The target is a response regulatory domain-containing protein from Bacteroidota. Its binding site is a mostly helical patch rich in aromatic side chains, bordered by strands and loops.

Target sequence: MKRIWTGVIIDDQQGSIDYLMQLMDEIAYVKIIKTFNDPKEAKLFLRVNQVDFMILDVELGYTNGFDFLKTLPNTNLKTILYTAHEQYEDPGYDIGVVDVLLKEVSMSRLCAALRRLDTELARLLPVSTSDSLEYYFQYFTVRMGYRYVRNLVWIKNIIYVESANGTITIHMVDREPLKCNNSMRQVMEVLPIKWFKQIHQSFVININFFYSYEKGAVRMTVDNKKLPTGDKKIYSDFFTFINSNVLGD

Starting binder: MSEEEFQEALKEMMRFMQPAIDMVEQGYSPDEVRRRLREMMKDSSEFVREHVMDAFEQYVRQNQ

In silico complex, binder last:
Amino acid sequence: MKRIWTGVIIDDQQGSIDYLMQLMDEIAYVKIIKTFNDPKEAKLFLRVNQVDFMILDVELGYTNGFDFLKTLPNTNLKTILYTAHEQYEDPGYDIGVVDVLLKEVSMSRLCAALRRLDTELARLLPVSTSDSLEYYFQYFTVRMGYRYVRNLVWIKNIIYVESANGTITIHMVDREPLKCNNSMRQVMEVLPIKWFKQIHQSFVININFFYSYEKGAVRMTVDNKKLPTGDKKIYSDFFTFINSNVLGD
Amino acid sequence: MSEEEFQEALKEMMRFMQPAIDMVEQGYSPDEVRRRLREMMKDSSEFVREHVMDAFEQYVRQNQ
Repeated sequence: MKRIWTGVIIDDQQGSIDYLMQLMDEIAYVKIIKTFNDPKEAKLFLRVNQVDFMILDVELGYTNGFDFLKTLPNTNLKTILYTAHEQYEDPGYDIGVVDVLLKEVSMSRLCAALRRLDTELARLLPVSTSDSLEYYFQYFTVRMGYRYVRNLVWIKNIIYVESANGTITIHMVDREPLKCNNSMRQVMEVLPIKWFKQIHQSFVININFFYSYEKGAVRMTVDNKKLPTGDKKIYSDFFTFINSNVLGD
Repeated sequence: MSEEEFQEALKEMMRFMQPAIDMVEQGYSPDEVRRRLREMMKDSSEFVREHVMDAFEQYVRQNQ
């Protein structure tokens, strides 16, 4: 569901409010929930109600918008200044408001300011990129020989894994290959199938390092070796991957 | 380092990496994100800073 940002307008001139409201009504991702001519009333409202943003006139009769901002509690409230006076542009940006608009703003200029607002407010929301975080910070350890010394392996650094003679070799971008007495099955149990595809009985690749497939062999973006592929029916997950995003198909 | 210290470092790394990814997806340049990451991590251990920056560089390379 798309987020609708809520806001207030604070301006001692009702004509300015009415003009903005007409423009704002055309913009689906924002909503003005209350307007104020008196900054004292606005301050009381903002003390007890959460809103995402405000559009604030710099000249508010007995006070100015900069002084009004200083009286607000420490919040995530984002501010757009709306002023008749261009001299307030530089001071507005210096205090970190989202944008400074000159009165009788065009629809296109208002949309540009609201797009900046949307971007800044979206950064305050918890945004899940859990698949990316899982990949970049997932790890396992391997034993060297029969000692208890453990080597940390970050899965993001694995180029491919190879199996030969009852051992596996983990090829990585950040160190020399690691040989360990584990089976390919044990390795596949800890590697996320979203990024790691078995292409052959003896090879598992990290698709983030996939470069090309040609004539039954895979080439990786690093470690310029050709890795053979096996039976397409057995290793179908890999072949689905390479066929799923073909340009022009 | 202890297991507890390592797990705390991982949580810290994820806490820094999440907003970096969000900024790139919102269209911020990688250079601006690098600068913000370094400022955010100024009081963090070298272990945390190195691993976050390495992860971020791979993310940029793989998602450009």

The binder's first helix lies against the target's Leu133, Phe137, Tyr139 and Trp154, while its third covers Tyr136 and Lys156. Every swap is in the binder, and each candidate is compared with the template, the best design so far. All structures and outcomes here are predictions, with no measurements behind them.

## Positions 13 and 26

Does swapping methionine 13 to threonine and glutamine 26 to leucine weaken binding? Yes, sharply, in the prediction. No reliable pose emerges. Met13 rests on the target's Phe137 while Gln26 has no steady contact, so the shorter threonine is the likelier cause.

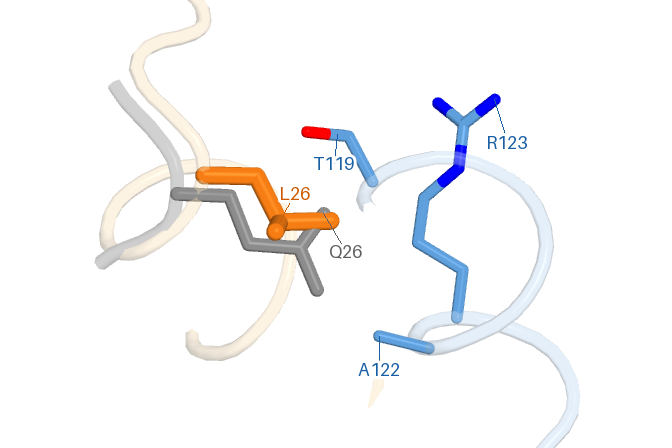
Glutamine 26 to leucine, overlaid on the template's pose near target Thr119, Ala122 and Arg123, with the old side chain gray, the new orange and the target blue. Here and below, any dashes link polar atoms that lie close in one sampled model; the text follows the consensus of the predictions, so the two can differ.

## Positions 18 and 25

Does affinity rise or fall with glutamine 18 to tyrosine and glutamate 25 to lysine? Predicted affinity falls. Tyr18 trades a hydrogen bond to the target's Thr129 for packing there and on Leu133, and Lys25 gains hydrogen bonds to Thr129 and the Val127 backbone. However, the binder's Met17 loses touch with Tyr136.

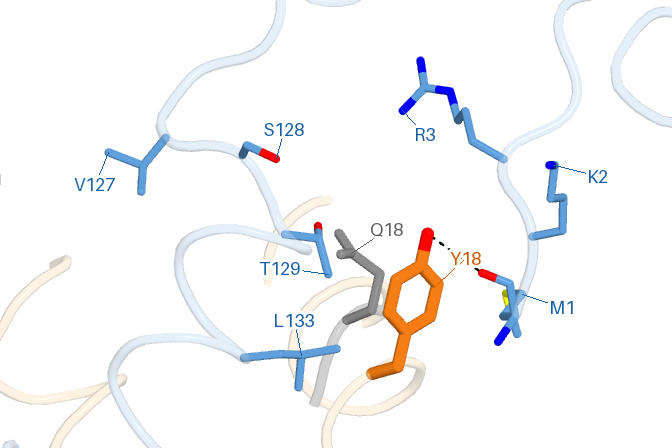
Glutamine 18 to tyrosine, with target Val127, Thr129 and Leu133.

## Positions 6 and 55

What is the best estimate for phenylalanine 6 to glutamine with alanine 55 to valine? Binding weakens greatly, by this estimate, and the pose is uncertain. Glutamine removes a ring that lay against the target's Tyr139, Leu152 and Trp154. Valine may crowd alanine's spot among Tyr136, Phe137 and Lys156.

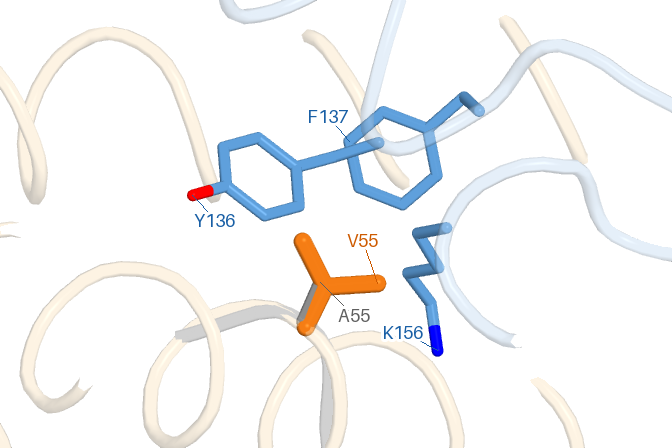
Alanine 55 to valine, overlaid on the template's pose beside target Tyr136, Phe137 and Lys156.

## Positions 55 and 62

Do alanine 55 to glycine and glutamine 62 to asparagine loosen the interaction? Yes, the modelled interaction weakens. Asn62 keeps glutamine's contacts with the target's Tyr136 and Asn208, but Gly55 loses Phe137 and only grazes Tyr136 and Lys156. The binder shifts, perhaps because alanine's methyl group helped seat the third helix.

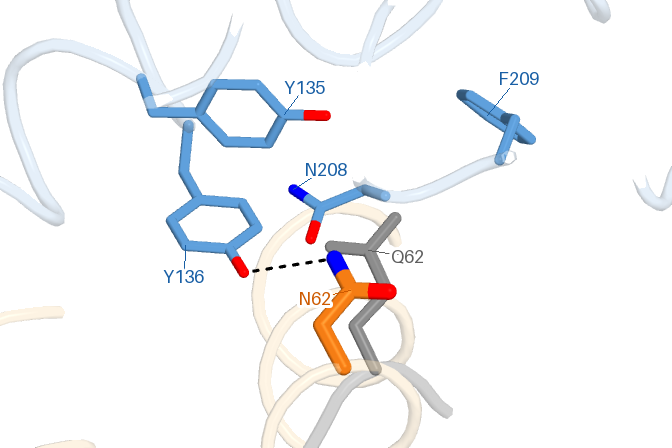
Glutamine 62 to asparagine, with target Tyr136 and Asn208.

## Positions 22 and 62

If we introduce aspartate 22 to glutamate and glutamine 62 to asparagine, does binding go down? No, predicted binding goes up, and this becomes the template. Position 22 still just brushes the target's Thr129, and Asn62 still hydrogen-bonds to Tyr136. The binder's Gln58 now packs against Tyr136 too, but it also did so in the previous candidate, which points to Gly55 as that one's problem.

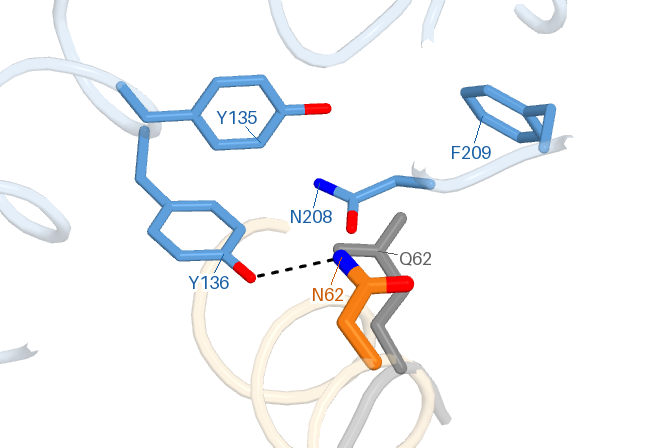
Glutamine 62 to asparagine, among target Tyr135, Tyr136, Asn208 and Phe209.

## Positions 17 and 51

Would methionine 17 to phenylalanine and histidine 51 to glutamine raise or lower binding? Neither; it is expected to stay about level. Phe17 keeps the target's Phe137 and exchanges Leu133 for Tyr136, seemingly an even trade. Gln51 leans on Trp154 as histidine did. The template stays.

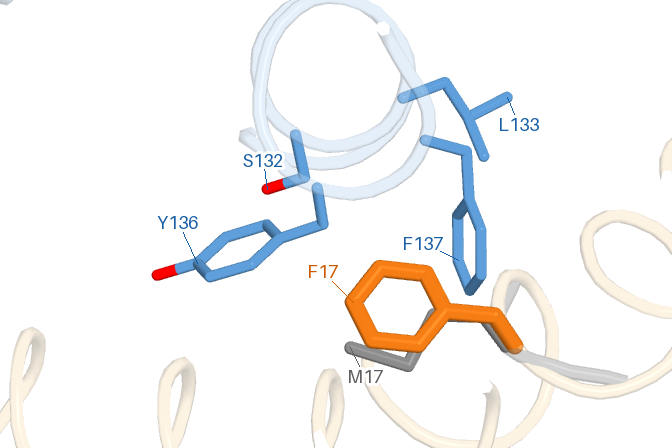
Methionine 17 to phenylalanine, with target Leu133, Tyr136 and Phe137.

## Positions 58 and 59

Does swapping glutamine 58 to methionine and tyrosine 59 to phenylalanine weaken binding? Yes, the predicted loss is large. Both residues still pack on the target's Tyr136, and Phe59 adds Ser132. But methionine cannot replace glutamine's hydrogen bond to Asn157, a plausible cost alongside the missing tyrosine hydroxyl.

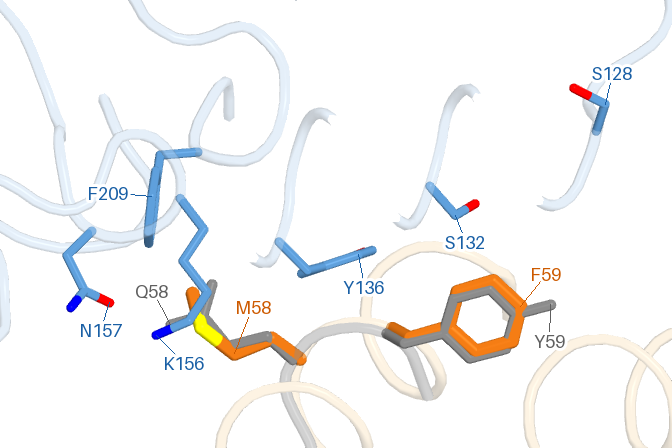
Glutamine 58 to methionine and tyrosine 59 to phenylalanine, with target Ser132, Tyr136, Lys156 and Asn157.

## Positions 6 and 61

Is affinity gained or lost with phenylalanine 6 to isoleucine and arginine 61 to tryptophan? Much is lost, by prediction. Ile6 holds the target's Tyr139 and Leu152 but misses Trp154, suggesting that it is too short. Trp61 finds no steady partner where arginine skimmed Phe209. New contacts from the binder's Glu3 and Leu10 do not compensate.

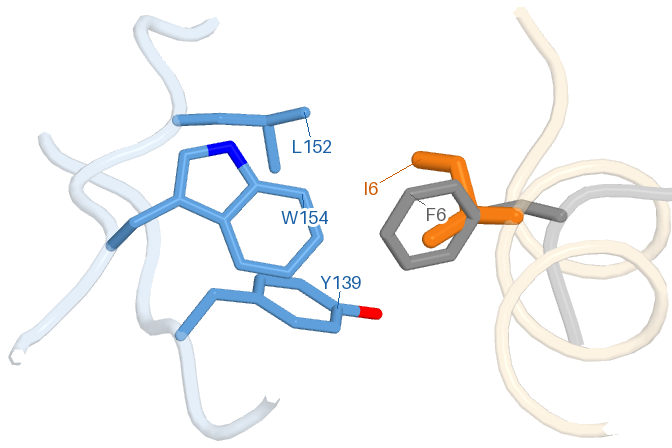
Phenylalanine 6 to isoleucine, with target Tyr139, Leu152 and Trp154.

## Positions 25 and 59

Do glutamate 25 to leucine and tyrosine 59 to valine strengthen, weaken or preserve binding? They weaken it severely, by this estimate, leaving no dependable pose. Glu25 hardly meets the target's Thr129, so suspicion falls on losing Tyr59's ring against Tyr136. Valine is smaller and also less comfortable in a helix.

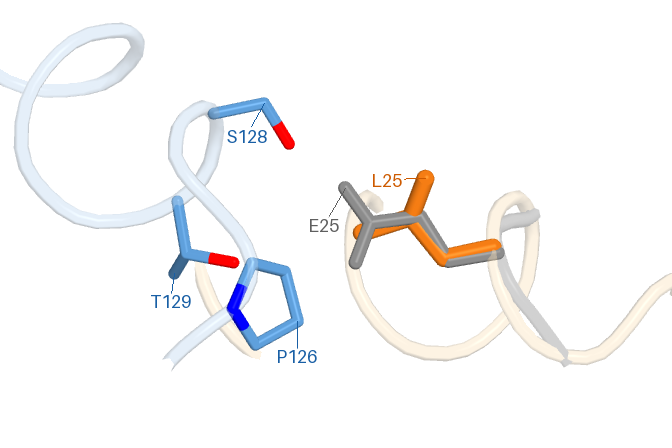
Glutamate 25 to leucine, overlaid on the template's pose near target Pro126, Ser128 and Thr129.

## Positions 13 and 54

Do methionine 13 to phenylalanine and aspartate 54 to methionine weaken the interaction? Yes, the computed interaction is far weaker, with the binder's placement in doubt. A rigid ring may fit poorly where flexible Met13 meets the target's Phe137, and neutral Met54 cannot form aspartate's salt bridge with Lys156.

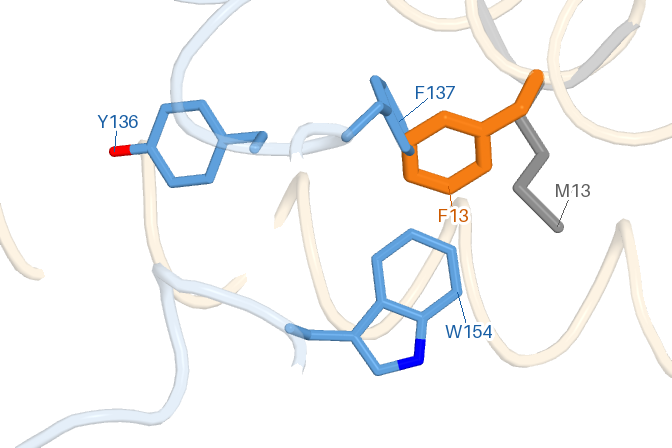
Methionine 13 to phenylalanine, overlaid on the template's pose beside target Tyr136, Phe137 and Trp154.

## Positions 18 and 47

If we make glutamine 18 to arginine and phenylalanine 47 to valine, does binding drop? No, it holds roughly steady in the model. Arginine's long side chain lies along the target's Thr129 and Leu133, as glutamine does in this template, and position 47 has no lasting target contact either way. The binder's Ile21 picks up Leu133, but the template stays.

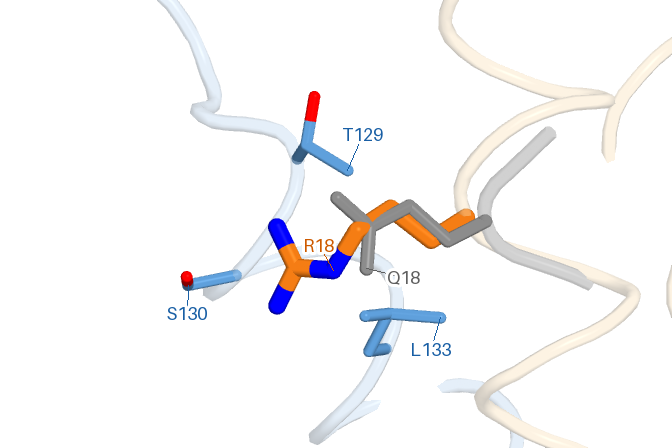
Glutamine 18 to arginine, with target Thr129, Ser130 and Leu133.

## Positions 14 and 51

Would methionine 14 to lysine and histidine 51 to glutamine be expected to raise or lower binding? Raise it, most likely, making this the new template. Lys14 gives up the target's Leu133 but stays on Phe137, presumably through its carbon chain. Gln51 adds a hydrogen bond to its packing on Trp154. Alongside Phe17 it showed neither that bond nor a gain, so the credit goes to the pair.

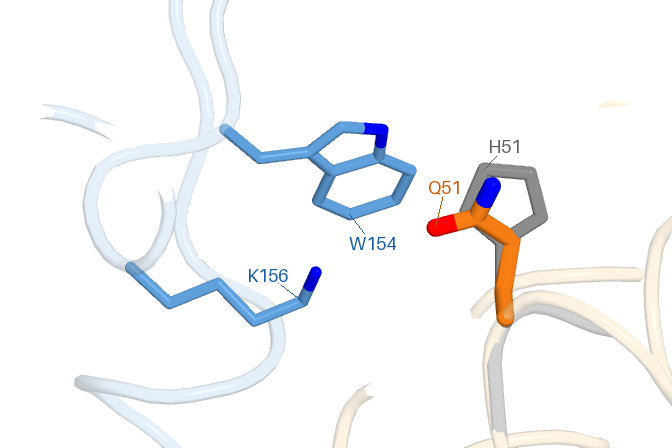
Histidine 51 to glutamine, with target Trp154 and Lys156.

## Positions 51 and 54

Does swapping glutamine 51 to glutamate and aspartate 54 to serine weaken binding? Yes, it is predicted to. Glu51 preserves both interactions with the target's Trp154, but Ser54 offers Lys156 only a hydrogen bond in place of a salt bridge. That lost charge pairing may outweigh a new bond from the binder's Gln58 to the Lys156 backbone.

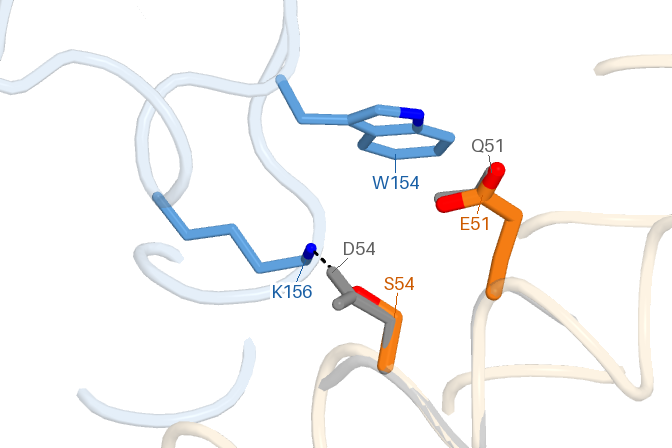
Glutamine 51 to glutamate and aspartate 54 to serine, with the old binder overlaid on the new pose beside target Trp154 and Lys156.

## Positions 54 and 62

Does affinity improve or decline with aspartate 54 to serine and asparagine 62 to aspartate? Predicted affinity declines steeply. The salt bridge again becomes a hydrogen bond. Asp62 still bonds to the target's Tyr136 but leaves Asn208, and the binder's Gln58 exchanges its bond to Asn157 for one to the Lys156 backbone. The deeper fall suggests that position 62 prefers a neutral amide.

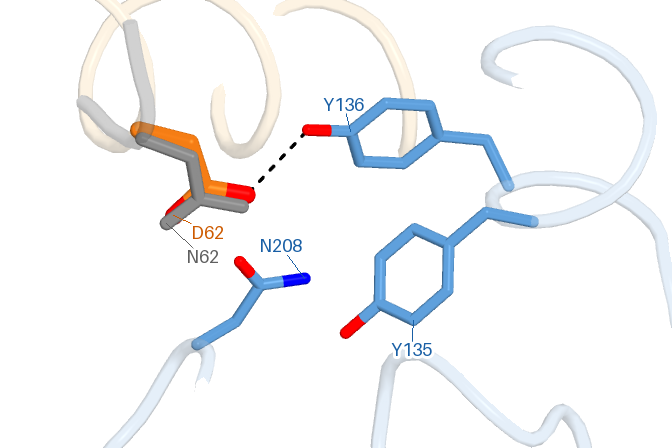
Asparagine 62 to aspartate, with target Tyr135, Tyr136 and Asn208.

## Positions 10 and 14

What is the estimate for leucine 10 to isoleucine with lysine 14 to leucine? Binding is estimated to weaken. Ile10 retains the target's Tyr139 and Trp154, while Leu14 keeps Phe137 and regains Leu133. These contacts do not explain the decline.

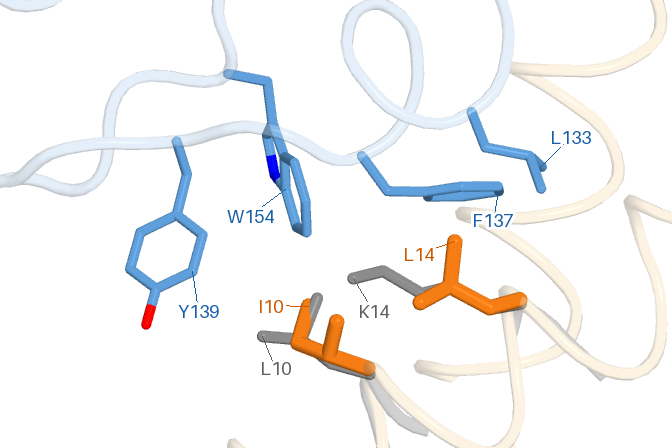
Leucine 10 to isoleucine and lysine 14 to leucine, with target Leu133, Phe137, Tyr139 and Trp154.

## Positions 17 and 54

Do methionine 17 to tyrosine and aspartate 54 to threonine loosen the interaction? Yes, according to the prediction. Tyr17 keeps the target's Leu133 and Phe137, adds Tyr136 and hydrogen-bonds to Ser132. Thr54, though, merely rests against Lys156. The binder's Gln51 now hydrogen-bonds to that lysine, but apparently cannot replace the salt bridge.

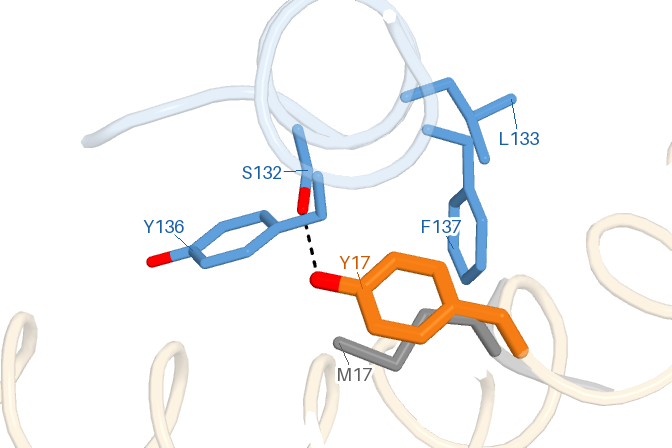
Methionine 17 to tyrosine, with target Ser132, Leu133, Tyr136 and Phe137.

## What this target wants

The best design carries methionine 14 to lysine, aspartate 22 to glutamate, histidine 51 to glutamine and glutamine 62 to asparagine. It is predicted to bind far better than the start, with a confidently modelled interface.

Final binder: MSEEEFQEALKEMKRFMQPAIEMVEQGYSPDEVRRRLREMMKDSSEFVREQVMDAFEQYVRNNQ

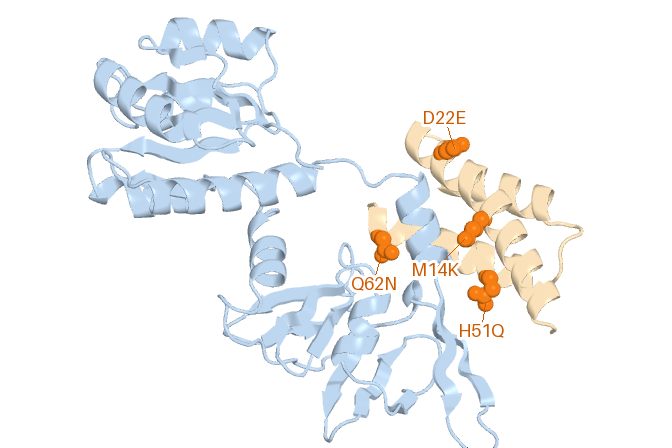
The final complex, with the target pale blue, the binder pale orange and the changed side chains as orange spheres.

Because swaps came in pairs, individual preferences are inferences. On the binder's first helix, the predictions favor an aromatic Phe6 and an aliphatic Leu10 against the target's Tyr139 and Trp154, with flexible Met13, Lys14 and Met17 over Phe137. Position 17 also appears to accept phenylalanine.

On the third helix, they favor small Ala55 and aromatic Tyr59 against the target's Tyr136, and acidic Asp54 opposite Lys156. Neutral amides suit the binder's positions 51, 58 and 62, hydrogen-bonding to the target's Trp154, Asn157 and Tyr136 respectively.

The predictions argue against shrinking the binder's Phe6 or Tyr59, replacing Met13, resizing Ala55 or stripping the polar tip from Gln58. They are most consistent about Asp54: every candidate that removes its charge fares worse, even when it gains contacts elsewhere.